# Mutations in a minibinder against a DUF3907 domain-containing protein

The target, a DUF3907 domain-containing protein, has the sequence: MSNSMVENQTEQVSAFLEEVIALMTNYVNYHSLPSLLKEAPTGDKNYYEGLLAAVRRLLVFCEEGLDACLILLNSQPFRKTAAEKTLYKIYHQVIAEFFSPKNDQWYENSRSAYTGKNSIVFQRTPPSSMVKVMKELEGKFQTMREELEYYETDYQTKMLHKY

The starting design, a 70-residue minibinder, has the sequence: LRELLREIADDRNDDDIRERLREALYEAAGEDGEELFDIIMRAARSGDRDRLRRAVRFVLRYIARLQARQ

Predicted complex (target, then binder):
């Protein structure tokens, strides 16, 4: 990718990470396990703990990614190769993690990808507050997955040919 | 541009459409147009329809951002 294209992507990813960090931070600050059980007294406590853990894990990755983006954007000159490595890491550690979290608290429905509707499906009944925040996040994550398609398909192939 | 990208997405990928797309991308994005063209062509050659749709959305958003900055 060209230098201007990679710099633009780094700016877009930085803005995206700021938005989703704010949403997830607000959620976990105001929706503790006791709060979720108060919201849904018959809810699955262990599942709710897993949902919160998945959000906190993703939040850590987002914060690390944002820090890396801000370093790159404040560097003179802009370091394209370092930025590409950072965007590749963000794609696989943040974007892919959102759609397929390691602890399997939710998953991406392949039929949703076909229809273009909501792609996230919870493993069990979530609290309504989680459904709301996940709908907000899903659109932002899907847009960013599209922006960073290069880092799933072409960047890896390019690096393999280098070796 | 949108019409040419739709034709590529509909599997109308002959030499004439490809050359017109390359020219339209250069007019819209200058030197970046070559990289955008390569992204579309790699996605089209993959045979993965969803990958091609994602590539088209990326290209259109990138060009819209460039035009908004001018």
């Amino acid at each position: 990718m060209s230098n201007s294209m990679v710099e633009n992507q780094t700016e877009q990813v930085s803005a995206f990470l700021e938005e989703v960090i704010a949403l997830m931070t607000n959620y976990v600050n105001y929706h503790s396990l006791p709060s979720l059980l108060k919201e849904a007294p018959t809810g699955d406590k262990n599942y709710y703990e897993g949902l919160l853990a998945a959000v906190r894990r993703l939040l850590v990755f987002c914060e690390e990614g944002l820090d890396a983006c801000l370093i790159l954007l404040n560097s003179q000159p802009f370091r394209k190769t370092a930025a590409e490595k950072t965007l590749y890491k963000i794609y696989h550690q943040v974007i892919a993690e959102f759609f397929s979290p390691k602890n399997d608290q939710w998953y991406e429905n392949s039929r949703s990808a076909y229809t273009g509707k909501n792609s996230i499906v919870f493993q069990r009944t979530p609290p309504s507050s989680m459904v709301k925040v996940m709908k907000e996040l899903e659109g932002k994550f899907q847009t960013m997955r599209e922006e960073l398609e290069y880092y799933e398909t072409d960047y890896q192939t390019k690096m393999l040919h280098k070796y | 541009l949108r019409e040419l990208l739709r034709e590529i997405a509909d599997d109308r990928n002959d030499d004439d459409i490809r050359e017109r797309l390359r020219e339209a991308l250069y007019e819209a994005a200058g030197e970046d147009g070559e990289e955008l063209f390569d992204i579309i062509m790699r996605a089209a050659r993959s045979g993965d329809r969803d990958r091609l749709r994602r590539a088209v959305r990326f290209v259109l958003r990138y060009i819209a951002r460039l035009q908004a900055r001018q």

The site combines the target's N-terminal region, including M1, M5, N8 and Q12, with a helix bearing the acidic E146, E147, E149 and D154. The binder approaches through helices 3 and 4, surrounding target M5 and facing the acids with arginines. However plausible, the structures and binding effects described here are computed, not measured.

All mutations are in the binder. Each design derives from, and is compared with, the best so far, called the template.

## F to Y at position 58, R to Y at position 65

With both tyrosines, predicted affinity decreases relative to the starting template. Binder F58 rests against target M5 and E147, while binder R65 hydrogen-bonds to N8, touches Q12 and forms a salt bridge with E147. The variant cannot be placed reliably, so the cost of removing that charge remains an inference.

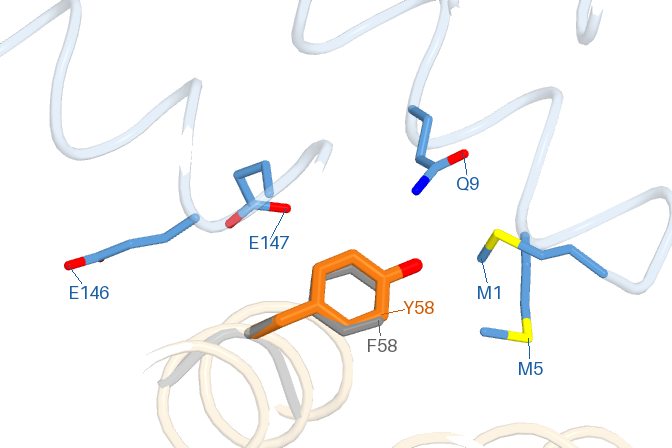
F to Y at position 58, overlaid on the template pose, with the old side chain gray, the new orange, and target M1, M5, Q9, E146 and E147 blue. Only one of the repeated predictions is pictured each time, with dashes for its possible hydrogen bonds; the discussion ignores those that don't recur across predictions.

## L to F at position 36, R to K at position 42

Versus the template, the F36/K42 variant is predicted to be the weaker binder. Originally, L36 contacts target M5 and R42 pairs with target D154. Phenylalanine may crowd the methionine, or lysine may pair less well, but no dependable structure distinguishes these possibilities.

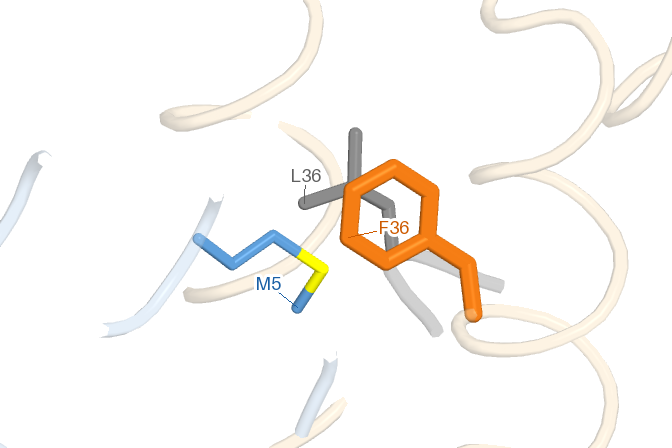
L to F at position 36, beside target M5.

## E to N at position 35, F to Y at position 58

Following the introduction of N35 and Y58, modelled binding is reduced. The template's E35 lies against target M1 and M5, and F58 also touches M5. Shortening one side chain and adding a hydroxyl to the other could disturb this packing, although the new arrangement is uncertain.

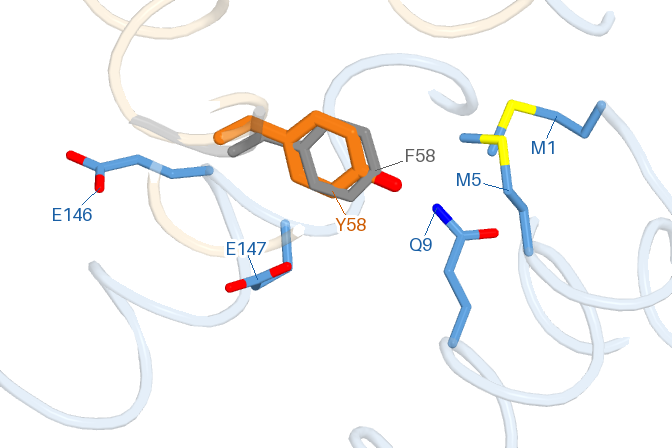
F to Y at position 58, near target M1, M5, Q9 and E147.

## D to Y at position 32, R to Y at position 65

In the Y32/Y65 variant, the computed association is weaker than in the template. Bulky rings replace D32, which hydrogen-bonds to target S2 and S4, and R65, which links target N8 and E147. Either polar attachment may suffer, but the variant's contacts are unresolved.

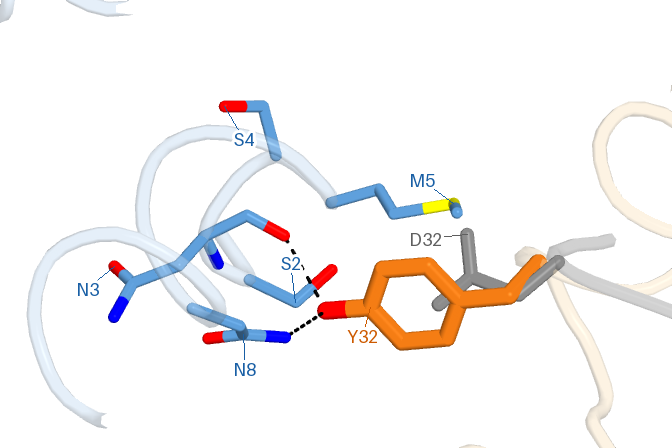
D to Y at position 32, near target S2, S4 and M5.

## R to L at position 42, D to Q at position 50, R to Y at position 54

In the L42/Q50/Y54 variant, the binder's predicted hold is much stronger. L42 gives up arginine's salt bridge but still touches target D154. Q50 reaches target R111, whereas aspartate has no steady partner. At position 54, arginine contacts target E146 and E149, pairing with the latter; tyrosine touches both, extends to Q142 and R145, and hydrogen-bonds to R145.

A broad, neutral ring plausibly suits this patch of mixed charge, although no mutation's contribution is isolated. All three enter the template.

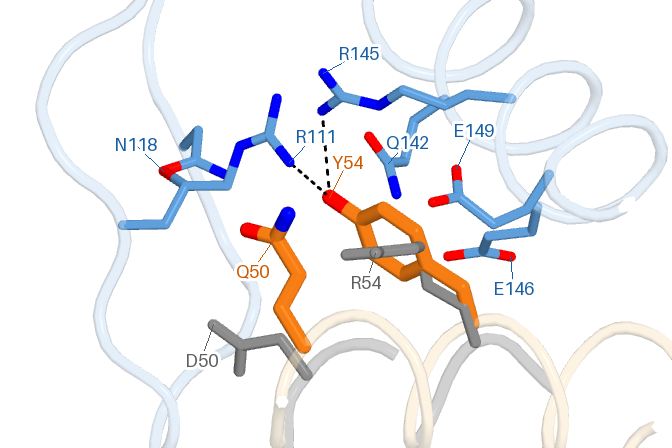
R to Y at position 54 and D to Q at position 50, with target R111, Q142, R145, E146 and E149.

## L to T at position 42, R to H at position 65

Binding with T42 and H65 is expected to be far worse than the template's. Threonine offers target D154 less packing surface than leucine, and the short, mostly neutral histidine is unlikely to reproduce arginine's links to target N8 and E147. No trustworthy pose confirms either explanation.

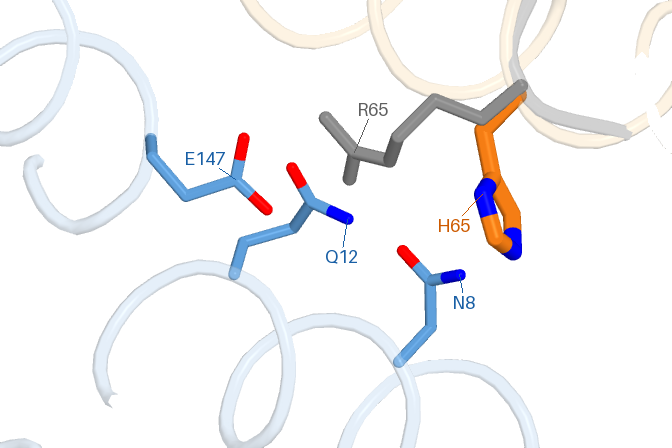
R to H at position 65, overlaid on the template pose, with target N8, Q12 and E147.

## R to M at position 49, Y to H at position 54

With M49 and H54, predicted affinity falls sharply from that of the template. R49 has no steady target contact at this stage, so suspicion rests on losing tyrosine's coverage of target Q142, R145, E146 and E149. Where the smaller histidine sits is unclear.

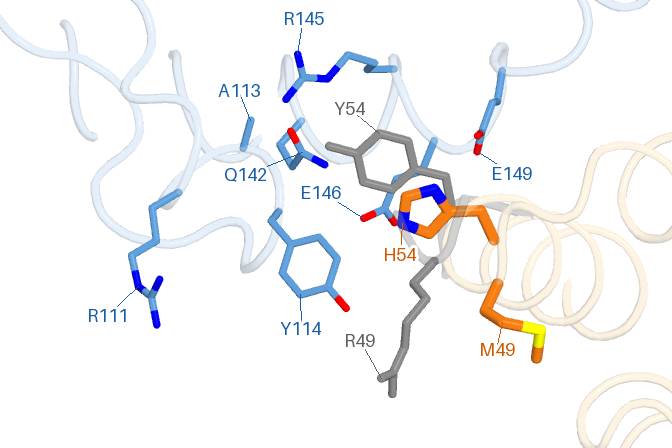
Y to H at position 54 and R to M at position 49, with target Y114, Q142, R145 and E149.

## R to I at position 51, R to H at position 57

Versus the template, the I51/H57 variant is modelled as a much weaker binder. R51 touches target T153 and pairs with D154, while R57 pairs with target E146. The variant has no reliable placement, but removing positive charges opposite an acidic helix is a likely liability.

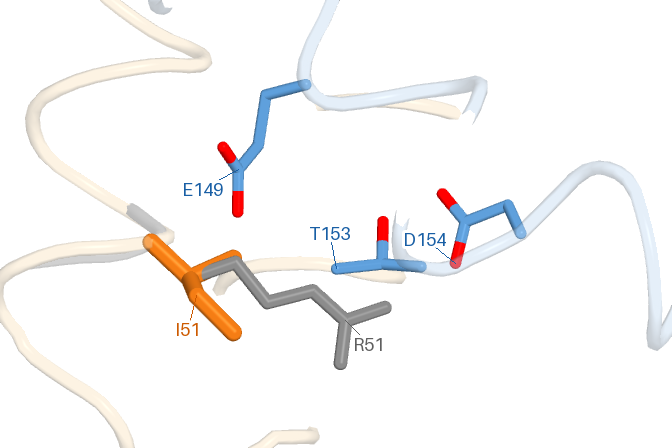
R to I at position 51, overlaid on the template pose, with target E149, T153 and D154.

## R to K at position 51, Y to S at position 54

Following the change to K51 and S54, computed binding is greatly reduced. Lysine retains the charge that R51 presents to target D154, whereas serine seems too small to replace tyrosine against target R145 and its neighbours. With the geometry unresolved, this reading is tentative.

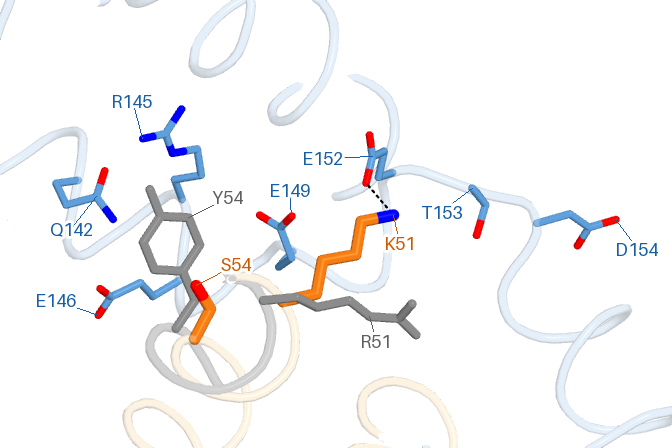
Y to S at position 54 and R to K at position 51, with target R145, E149, T153 and D154.

## R to M at position 51, Y to G at position 54, F to I at position 58

In the M51/G54/I58 variant, the predicted association is far weaker than in the template. The mutations remove the charge facing target D154, the ring along R145, and the ring against M1, M5 and E147. No convincing pose emerges, and these losses cannot be separated.

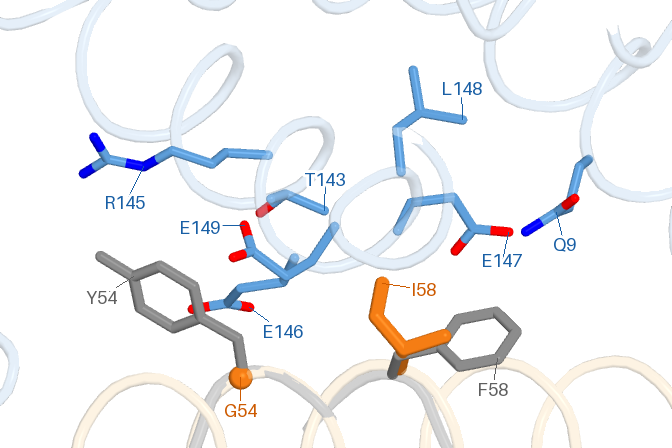
F to I at position 58 and Y to G at position 54, overlaid on the template pose, with target Q9, R145, E147 and E149.

## E to D at position 35, R to F at position 57

In the D35/F57 variant, the binder's modelled hold is much weaker. In this template, E35 touches target M1 and M5 and pairs with K158, while R57 pairs with target E146. Aspartate preserves charge with less reach; phenylalanine cannot form a salt bridge. Either could matter, as the new contacts are undetermined.

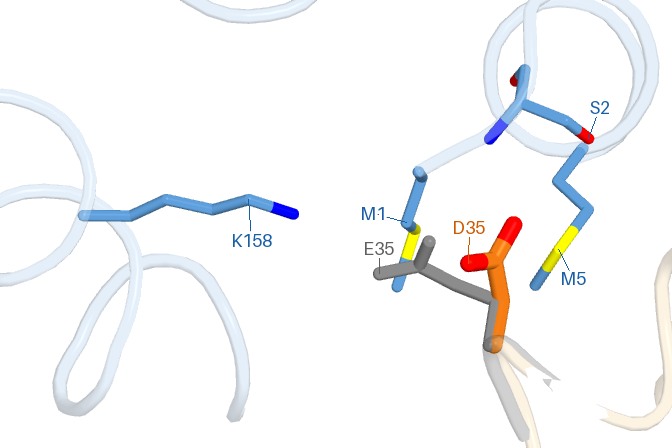
E to D at position 35, overlaid on the template pose, with target M1, S2, M5 and K158.

## L to R at position 42, F to Y at position 58

Predicted binding with R42 and Y58 is far worse than the template's. R42 recovers its salt bridge to target D154, and Y58 keeps phenylalanine's partners, target M1, M5 and E147. Elsewhere, binder Y54, R61 and R65 gain polar interactions, while R51, Y54 and R61 lose packing against target T153, R145 and T143, respectively. Close packing may outweigh added polar bonds, though the contacts do not clearly explain so large a decline.

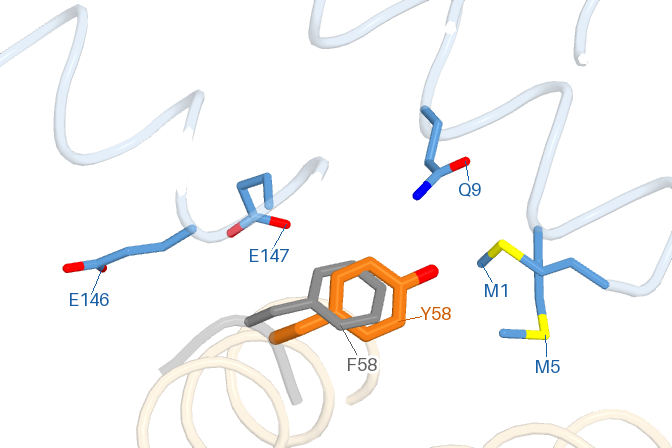
F to Y at position 58, with target M1, M5, Q9 and E147.

## R to K at position 51, R to A at position 53

Following the change to K51 and A53, predicted binding is enhanced. K51 maintains contact with target T153 but shifts its salt bridge from D154 to E149, against which it also packs. R53 only grazes target A113 and Y114, and alanine has no steady partner.

The new pairing may help, as may alanine's preference for helices. The result also suggests that serine drives the earlier K51/S54 decline. Both mutations join the template.

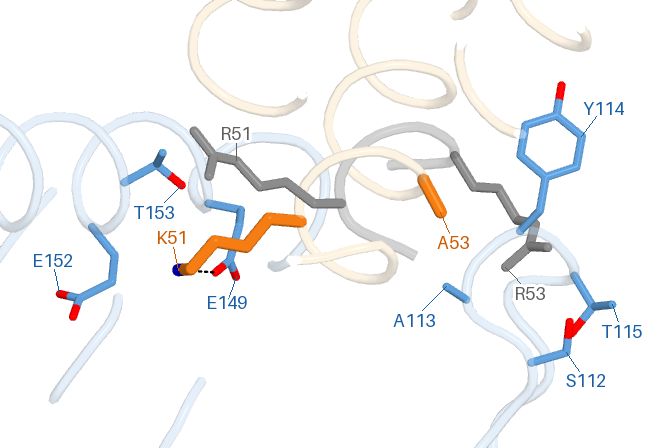
R to K at position 51 and R to A at position 53, with target A113, Y114, E149 and T153.

## L to M at position 36, A to S at position 53, R to Y at position 65

In the M36/S53/Y65 variant, the computed association is much weaker than in the template. M36 only brushes target M5, where leucine packs, and S53, like alanine, has no steady contact. Y65 touches target N8 but loses arginine's hydrogen bond there, its Q12 contact and its E147 salt bridge. Binder L42 also leaves target Y150, T153 and D154, suggesting a wider loosening.

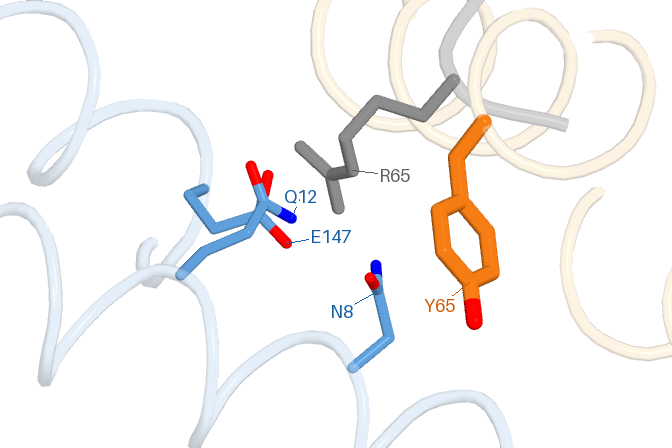
R to Y at position 65, with target N8, Q12 and E147.

## E to D at position 35, I to V at position 39, Y to S at position 54

In the D35/V39/S54 variant, the binder's predicted hold is far weaker. D35 keeps target M5, loses M1 and pairs with K80. V39 retains target Y150 but exchanges M1 for M5. S54 preserves none of tyrosine's contacts.

The binder shifts, and its L42 leaves target T153 and T157. New interactions, including binder D38 with target K162, apparently fail to compensate, consistent with Y54 acting as an anchor.

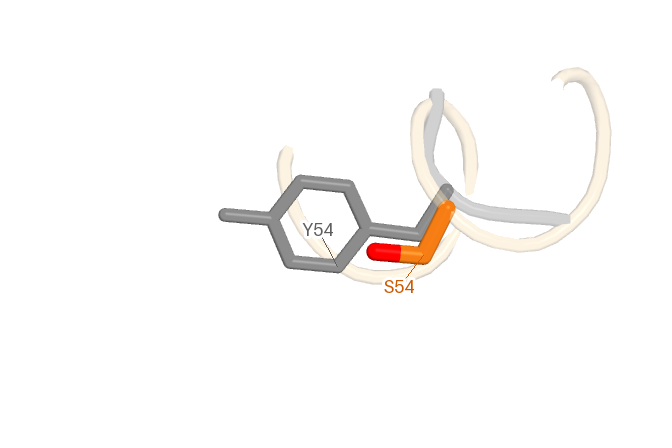
Y to S at position 54, with the old binder overlaid on the new pose and no target residue close enough to draw.

## D to E at position 32, E to D at position 35

Binding with E32 and D35 is predicted to be better than the template's. Position 32 still contacts target M5, and position 35 still contacts M1 and M5. In addition, the longer E32 hydrogen-bonds to target S2, and the shorter D35 to its backbone, although binder F58 loses contact with M1.

Since charge is unchanged, better placement of the carboxylates is the likely benefit. D35 also occurs in earlier designs predicted to bind far more weakly, so its accompanying mutations appear to matter. Both changes are retained.

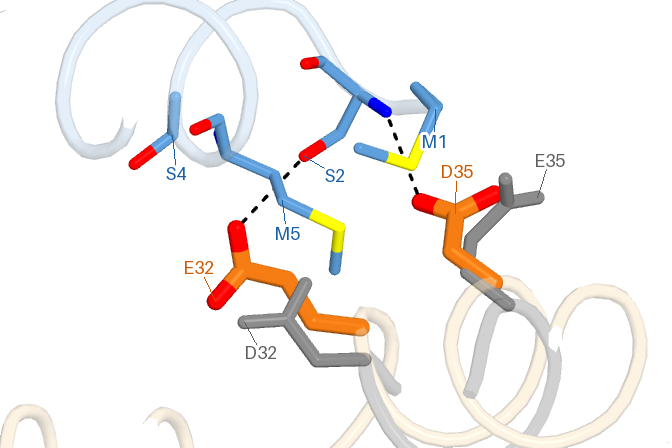
E to D at position 35 and D to E at position 32, with target M1, S2, S4 and M5.

## The resulting design and the target's preferences

The best design carries E32, D35, L42, Q50, K51, A53 and Y54. Its interface is confidently modelled, and it is predicted to bind far better than the start.

Its sequence is: LRELLREIADDRNDDDIRERLREALYEAAGEEGEDLFDIIMLAARSGDRQKLAYAVRFVLRYIARLQARQ

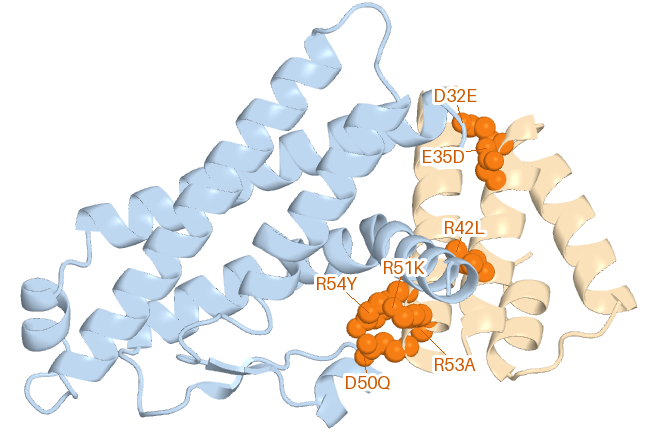
The final complex, with the target pale blue, the binder pale orange, and side chains that differ from the start as orange spheres.

At the target's N-terminus, the predictions favor hydrophobic packing edged with hydrogen bonds. Binder L36 and Y62 meet target M5, and binder I39 joins target M1 to Y150. Alongside them, the acidic E32 and D35 have suitable lengths to engage target S2.

Along the acidic helix, they favor a combination of neutral packing surfaces and long positive side chains. Binder Y54 covers the patch from target Q142 to E149, F58 meets target Q9 and E147, and L42 lies against target Y150, T153, D154 and T157. Binder K51 pairs with target E149, R57 and R61 with E146, and R65 with E147 while also hydrogen-bonding to N8.

The predictions argue against smaller residues at binder position 54, replacing F58 or L36, and removing the positive charge at 57 or 65. Because every design combines mutations, these preferences are inferred from recurring patterns and remain untested individually.